Mutating a nanobody against a Legionella prophage regulatory protein-like protein

A tryptophan sits in a helix of this small target, in a stretch rich in arginine and lysine, while the tail of the chain is largely acidic. The target is a prophage regulatory protein-like protein from Legionella, possibly a single domain of it, and the binder is a nanobody. All structures and binding outcomes described here came from computation, and none was measured.

Target sequence: MTDLQEPQIYYMKDVKQLTRRSPLTLRRWWEKGKFPKPTKLHSSVLAWNAATIHRWLDENVPETNHDE

Starting nanobody: QVQLQESGGGTVQPGGSLKLSCSAAPEDFDDLFGVGWFRQAPGQEREFVAGISLVRGTTYYADSVKGRFTISRDNAMNAVYLQMNSVKAEDTAVYYCAAQDRGRYPTSPSDYDYWGQGTQVTVSS

A model of the two together, with the target as the first chain:
Amino acid sequence: MTDLQEPQIYYMKDVKQLTRRSPLTLRRWWEKGKFPKPTKLHSSVLAWNAATIHRWLDENVPETNHDE
Amino acid sequence: QVQLQESGGGTVQPGGSLKLSCSAAPEDFDDLFGVGWFRQAPGQEREFVAGISLVRGTTYYADSVKGRFTISRDNAMNAVYLQMNSVKAEDTAVYYCAAQDRGRYPTSPSDYDYWGQGTQVTVSS
Repeated sequence: MTDLQEPQIYYMKDVKQLTRRSPLTLRRWWEKGKFPKPTKLHSSVLAWNAATIHRWLDENVPETNHDE
Repeated sequence: QVQLQESGGGTVQPGGSLKLSCSAAPEDFDDLFGVGWFRQAPGQEREFVAGISLVRGTTYYADSVKGRFTISRDNAMNAVYLQMNSVKAEDTAVYYCAAQDRGRYPTSPSDYDYWGQGTQVTVSS
């Protein structure tokens, strides 16, 4: 499948790791429009498009200093 | 409204070390995207010293402090620290902790939403 490539779908576990925030904080953020809303798959499974999460990270957590 | 509390300021000899702390309530700290330290000497504009993203952990430093100062976070204590080593007379200033509740660039004061009251650091022999 995508063994060496970034997955297309992220779950809560992935988003927690990438943002270092609790599920309660992430829910509070997406309810306020500060974080992308998930899609609910089956009962209770939350999912995000991985590209959406990476775009959010790029816009909200700059990777580089002004020099480099 | 987030309340930031600085501590650790004081007088230090040139070449010495000092550690500043910036803390907030646990529920407030979890909402922050970044924390920065700024300083202001008399008659000068507030200048960026160091910053840290609380989302990815990326650190940022002004050129004037690279290699001498280290910014770090302690999630258990809901605090961010500025370790100041090899201090110089030019480092004398009021140091302000500031925080962002959205992701912005770390170096501009206008990109920070909350500010502490400041702590004086004086480098003198």

Residues are numbered sequentially along each chain rather than by an antibody scheme, and all mutations were in the binder. Each design was built from, and compared with, the best one so far, called the current lead. The starting nanobody held that role first, although it could not be placed on the target with confidence.

Binding was first examined for Asp101Ser, Arg102Val and Gly103Leu together, and the predicted result was a loss relative to the starting nanobody. These mutations removed charges from CDR3 and added greasy side chains. Neither design had a reliable pose, so contacts could not explain the difference.

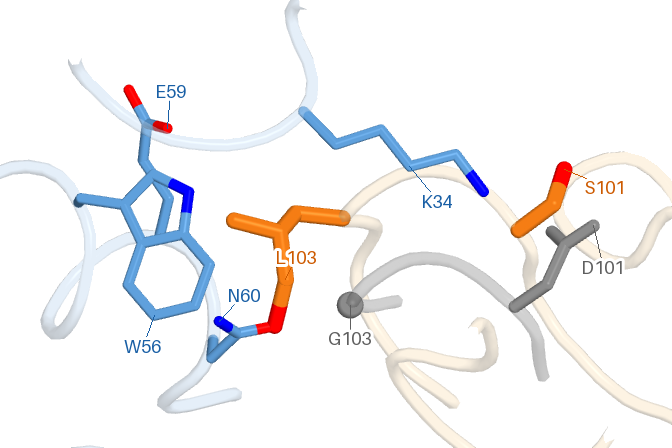
Gly103Leu and Asp101Ser near target Lys34, Trp56, Glu59 and Asn60, with old side chains gray, new ones orange and target residues blue. Throughout, dashed lines are the polar contacts of just the one model drawn; the text goes by what most predictions agree on, which may be fewer bonds.

With Asp30Glu and Arg104Gly, the modelled hold on the target tightened greatly, and a confident pose appeared. In CDR1, Glu30 formed a salt bridge with target Arg21 and hydrogen bonds to Thr25 and the Ser22 backbone. In CDR3, Gly104 hydrogen-bonded to target Asn60, backbone to backbone. Glutamate's longer reach or glycine's small size may have helped, but their effects were not separated. This design became the current lead.

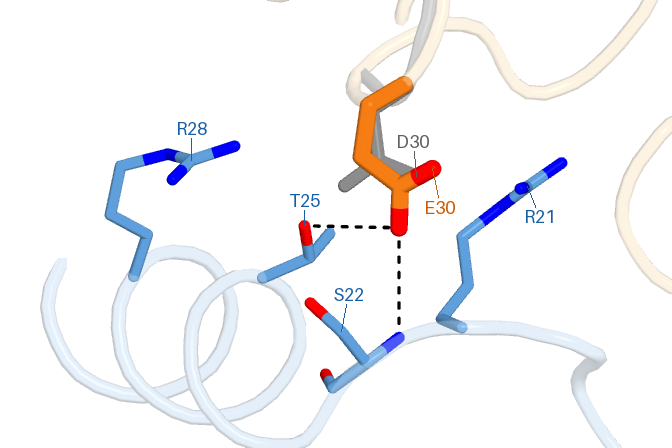
Asp30Glu beside target Arg21, Ser22, Thr25 and Arg28.

Modelling Asp31Leu suggested poorer binding. Asp31 in CDR1 had formed salt bridges with target Arg28 and Lys34 and a hydrogen bond to Trp29. Leucine rested against target Thr25 and Arg28 and bonded to Trp29 through its backbone, while binder Val55 lost its packing on Trp29. Nonpolar contact was apparently a poor exchange for charge pairing on this basic patch.

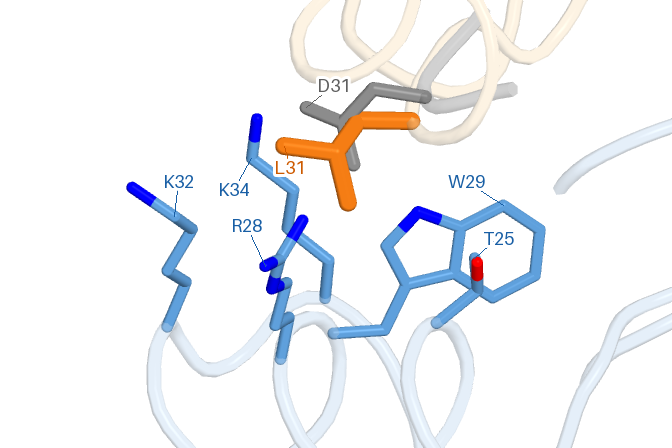
Asp31Leu among target Thr25, Arg28, Trp29 and Lys34.

In the variant with Asp31Ala, Leu32Trp and Pro106His, the predicted hold was much weaker. Ala31 gave up the salt bridges, Trp32 made a backbone hydrogen bond to target Arg21, and His106 lost proline's contact with target Thr64. Binder Val55 again came away from target Trp29. Losing the aspartate probably contributed, though the other mutations could share the blame.

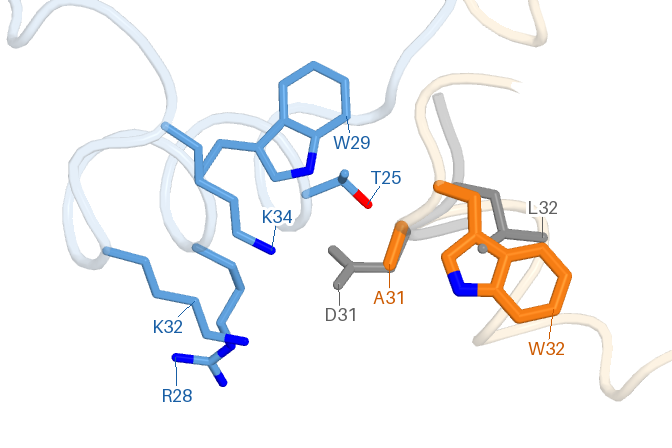
Asp31Ala and Leu32Trp with target Thr25, Arg28, Trp29 and Lys34.

After Glu30Arg, the binder was predicted to hold on more tightly than the current lead did. Arg30 gave up the salt bridge to target Arg21 and the contacts with Ser22 and Thr25, making only a backbone hydrogen bond to Arg21. Neighboring Asp31, however, now packed against and hydrogen-bonded to target Thr25, and bonded to Trp29 through its backbone instead of its side chain. Charge alone would not suggest this result, and freeing Thr25 for Asp31 may have mattered more. The mutation was carried forward.

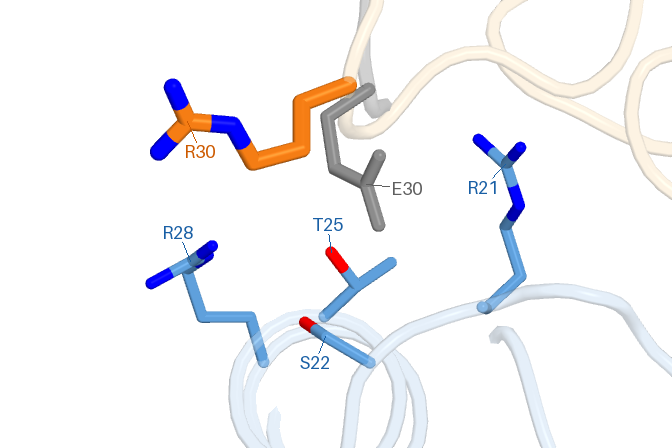
Glu30Arg beside target Arg21, Ser22, Thr25 and Arg28.

Adopting Thr58Arg would have left the current lead the better binder, by prediction. Thr58 in CDR2 had rested on target His66, whereas arginine only grazed Glu63. Binder Thr59, Tyr60 and Tyr61 also lost contacts with target Asn65 and Asp67. The acidic tail might seem to invite arginine, but here no salt bridge offset those losses.

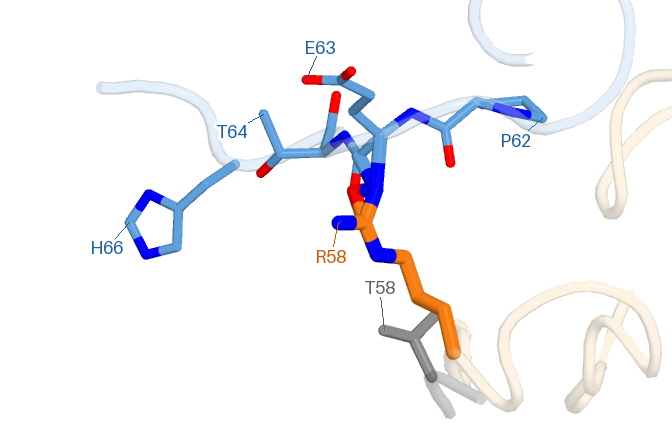
Thr58Arg near target Pro62, Glu63, Thr64 and His66.

For Arg56Asn, Tyr60Glu and Gly103Leu together, the computed result was a large loss in binding, with no reliable pose. Arg56 in CDR2 had formed salt bridges with target Asp58 and Glu63 and hydrogen bonds to the Leu57 and Val61 backbones, and Tyr60 had lain along target Thr64 to His66. Asparagine lacks arginine's reach and charge, and glutamate may have been repelled by the acidic tail.

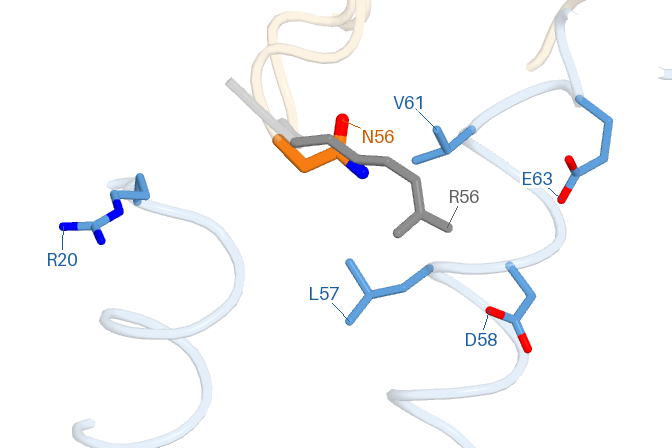
Arg56Asn with target Arg20, Leu57, Asp58, Val61 and Glu63.

With Phe33His, Gly103Thr and Tyr105Val, the modelled hold loosened sharply and the pose became uncertain. Phe33 in CDR1 had nestled against target Trp29, Lys34 and Trp56, Gly103 had lain close to Asn60, and Tyr105 had covered Pro62. The more polar histidine may have suited the tryptophans poorly, though it was not tested alone.

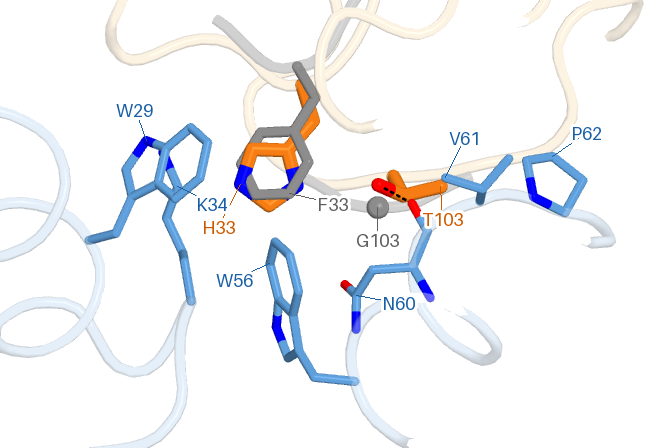
Phe33His and Gly103Thr with target Trp29, Lys34, Trp56, Asn60 and Pro62.

Modelling Leu54Tyr, Asp101Glu and Tyr105Phe suggested far poorer binding, again without a dependable pose. Leu54 had made a backbone hydrogen bond to target Arg21, and Asp101 had held target Lys34 by a salt bridge and a backbone hydrogen bond. Two of these mutations were conservative, but even glutamate's extra carbon can misplace a charge. The cause remained unresolved.

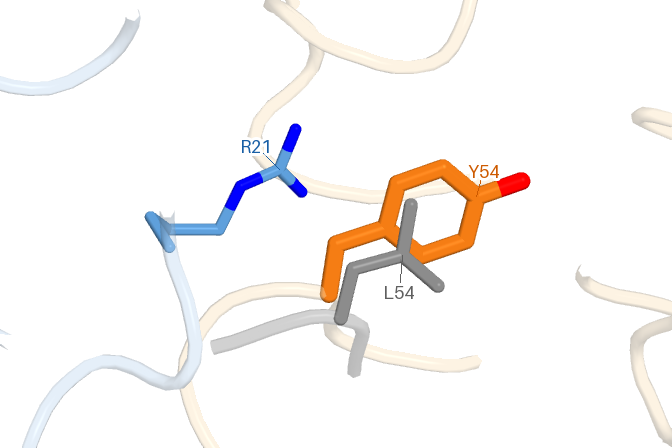
Leu54Tyr beside target Arg21.

In the variant with Leu32Phe and Thr58Arg, the predicted hold was essentially unchanged. Phe32, like leucine, only brushed target Arg21 and Trp29. This time Arg58 formed salt bridges with target Glu63 and Asp67, while binder Thr59 and Tyr61 again lost Asp67. The gains and losses may have cancelled, and neither mutation was kept.

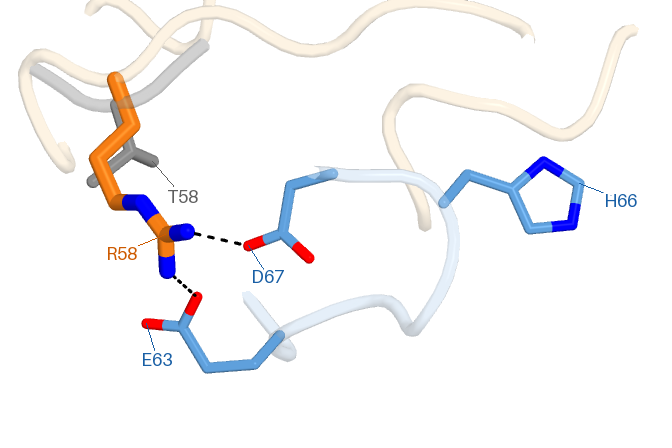
Thr58Arg with target Glu63, His66 and Asp67.

After Tyr105Leu, the binder was expected to hold on about as tightly as the current lead did. Leucine packed against target Pro62 just as tyrosine had, suggesting that this CDR3 contact needed neither an aromatic ring nor a hydroxyl. The lead stayed as it was.

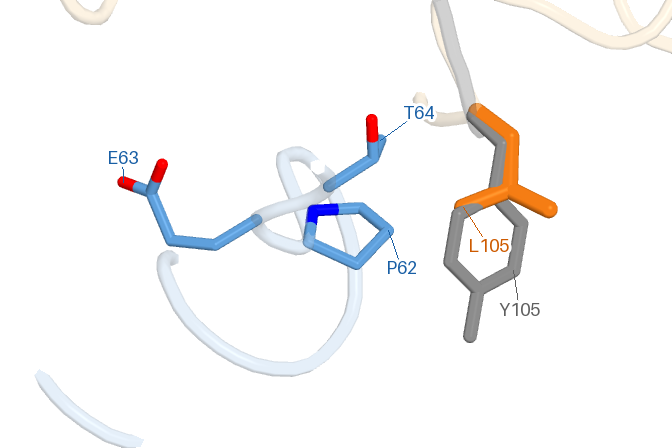
Tyr105Leu beside target Pro62, Glu63 and Thr64.

Adopting Arg30Ser, Ser53Asp and Tyr105Arg would have left the current lead far ahead in predicted binding. Ser30 kept the backbone bond to target Arg21, and Asp53 pressed against target Val61, but Arg105 only skimmed Pro62 and Thr64. Binder Arg56, Thr58 and Thr59 all lost contacts with the tail. Placing charges against nonpolar valine and proline was a plausible cost.

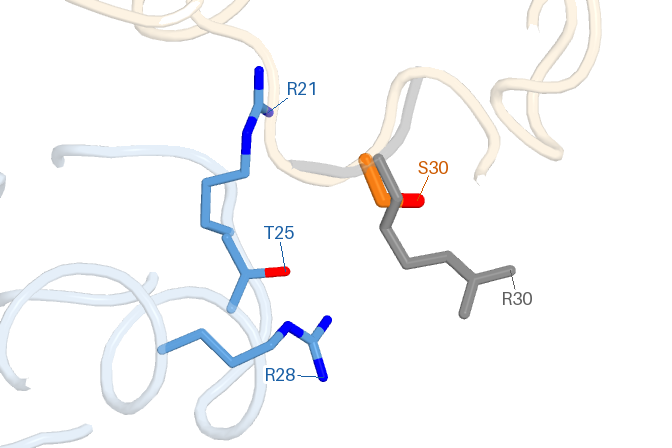
Arg30Ser near target Arg21, Thr25 and Arg28.

Binding was examined for Leu54Phe with Gly103Ala, and the predicted result was a large loss. Phe54 lost the backbone bond to target Arg21 and only lightly touched Thr19, Arg20 and Arg21. Ala103 pressed on target Asn60, which glycine had merely grazed, and binder Thr58, Thr59 and Pro106 lost tail contacts. Even a methyl group may have crowded CDR3, though this design could not separate the two mutations.

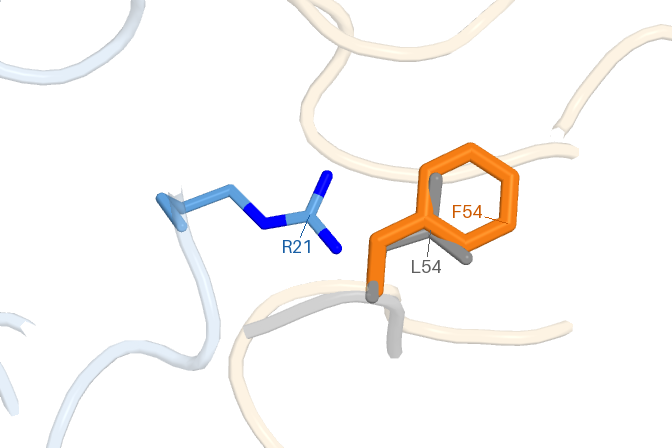
Leu54Phe beside target Arg21.

With Phe29Trp, the modelled hold loosened greatly. Both rings made only marginal contact with target Arg21, but binder Asp31 lost its contacts with target Thr25 and its backbone bond to Trp29. Binder Arg56 regained packing on target Leu57, evidently too little to compensate. The larger ring probably acted indirectly, by reshaping CDR1.

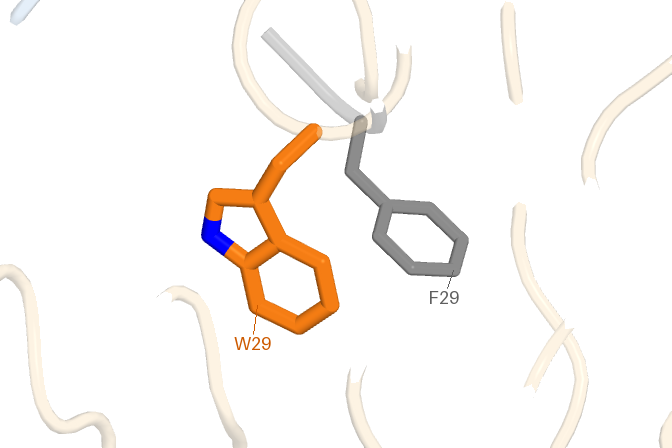
Phe29Trp, with no target residue near enough to be drawn.

Modelling Val55Glu suggested far poorer binding, and no trustworthy pose remained. Val55 in CDR2 had sat against target Thr19, Trp29 and Val61, with its backbone bonded to Arg20. Despite the arginines nearby, its immediate surroundings were largely nonpolar, and burying a carboxylate there was probably costly.

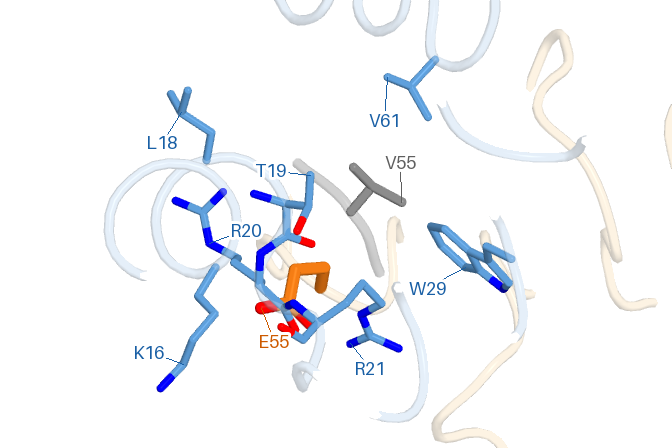
Val55Glu overlaid on the lead's pose, with target Thr19, Arg20, Arg21, Trp29 and Val61.

In the variant with Leu32Trp, Leu54Tyr and Arg56Phe, the predicted hold was much weaker and the binder could not be placed reliably. Larger rings replaced two leucines near target Arg21, and phenylalanine could supply neither Arg56's salt bridges nor its side-chain hydrogen bonds. Either crowding or the lost charge could have been responsible.

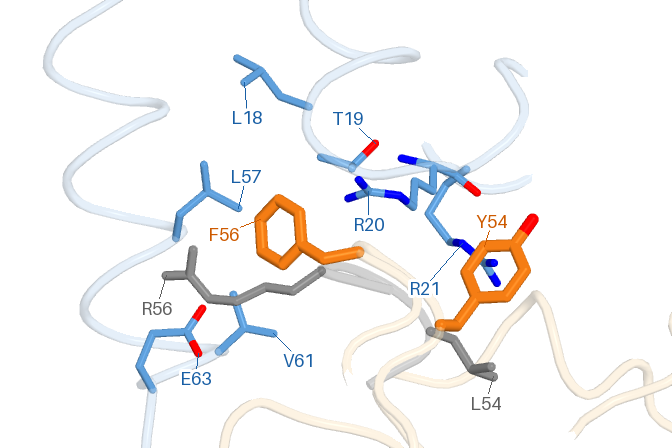
Arg56Phe and Leu54Tyr overlaid on the lead's pose, with target Arg20, Arg21, Leu57, Val61 and Glu63.

After Leu54Ile and Arg56Ile, the binder was predicted to hold on far more loosely, again with an uncertain pose. The mutation at 54 kept size and greasiness, whereas that at 56 removed the partner of target Asp58 and Glu63. Losing arginine was the likelier cause, although isoleucine's branching could also have strained CDR2.

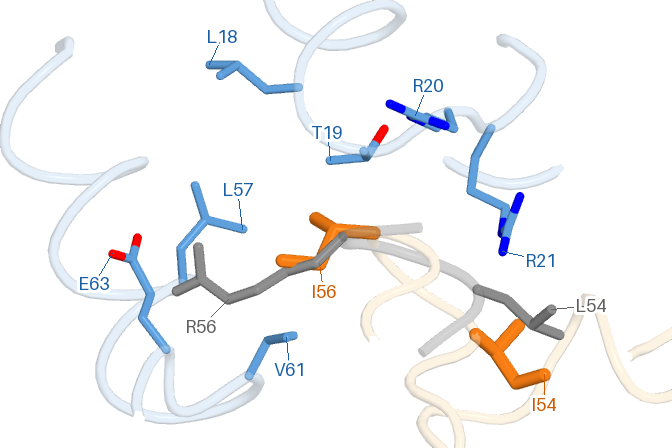
Arg56Ile and Leu54Ile with target Arg20, Arg21, Leu57, Val61 and Glu63.

Adopting Leu54Phe, Tyr105Leu and Pro106Val was predicted to outperform the current lead. Phe54 traded the backbone bond to target Arg21 for glancing contact, Leu105 stayed on target Pro62, and Val106 had no lasting contact where proline had met target Thr64. Binder Thr59 also lost its bond to target Asp67. The contacts did not explain the gain, but this design became the lead. Phe54 was evidently tolerable here, which cast suspicion on its earlier companion, Gly103Ala.

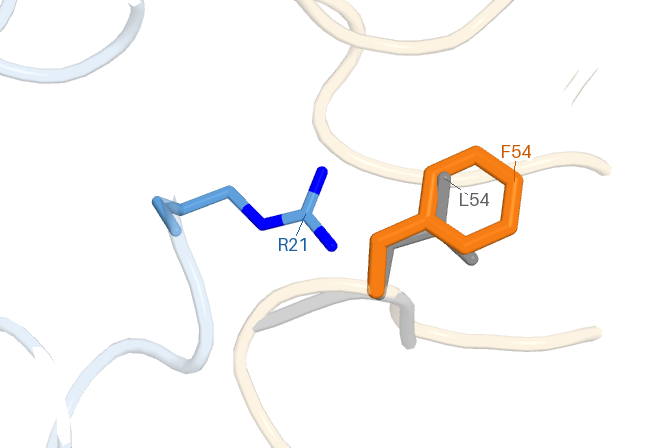
Leu54Phe next to target Arg21.

For Phe33Thr, Arg56Thr and Gly57Phe together, the computed result was a large loss in binding, with no dependable pose. The design removed the ring resting on target Trp29 and Trp56 and the arginine paired with target Glu63, and added bulk where glycine had brushed target Arg20. Any of these could have been responsible.

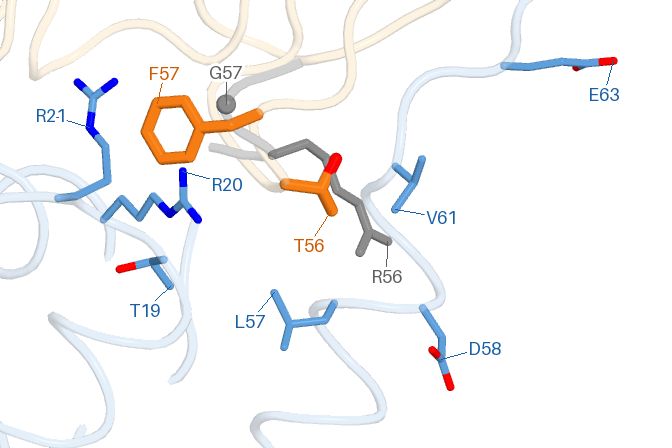
Arg56Thr and Gly57Phe with target Arg20, Leu57, Asp58, Val61 and Glu63.

The best design overall carried Asp30Arg, Leu54Phe, Arg104Gly, Tyr105Leu and Pro106Val. It had a confident modelled interface and was predicted to bind far better than the starting nanobody.

Final nanobody: QVQLQESGGGTVQPGGSLKLSCSAAPEDFRDLFGVGWFRQAPGQEREFVAGISFVRGTTYYADSVKGRFTISRDNAMNAVYLQMNSVKAEDTAVYYCAAQDRGGLVTSPSDYDYWGQGTQVTVSS

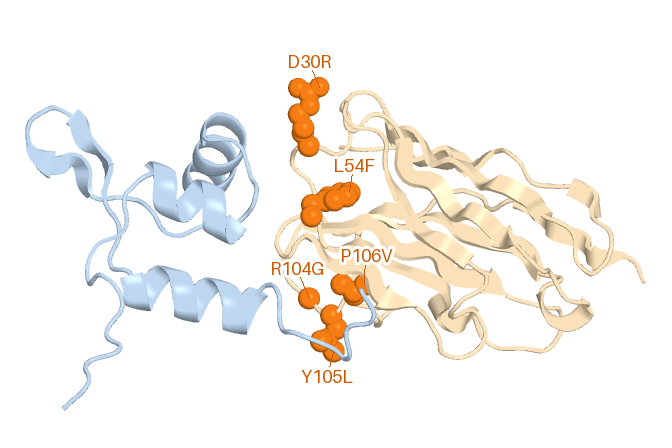
The final complex, with the target pale blue, the binder pale orange and side chains that differ from the start as orange spheres.

The predictions favor a nonpolar center flanked by matched charges. Binder Phe33 and Val55 covered target Trp29 and Trp56, and a nonpolar side chain at 105 covered Pro62. Aspartates at binder 31 and 101 met target Arg28 and Lys34, while Arg56 met target Glu63 and nearby backbone. Binder Thr58, Tyr60, Tyr61 and Lys66 followed the target's tail, and Gly104 bonded to the Asn60 backbone. At binder position 30, arginine was preferred to glutamate, perhaps because it left target Thr25 to Asp31.

Single mutations argue against glutamate at binder 55, leucine at 31, tryptophan at 29 and, on its own, arginine at 58. Every design that replaced Phe33, Arg56 or Gly103 also fared worse, though always alongside other mutations, so the predictions favor keeping those residues with less certainty about each one's share.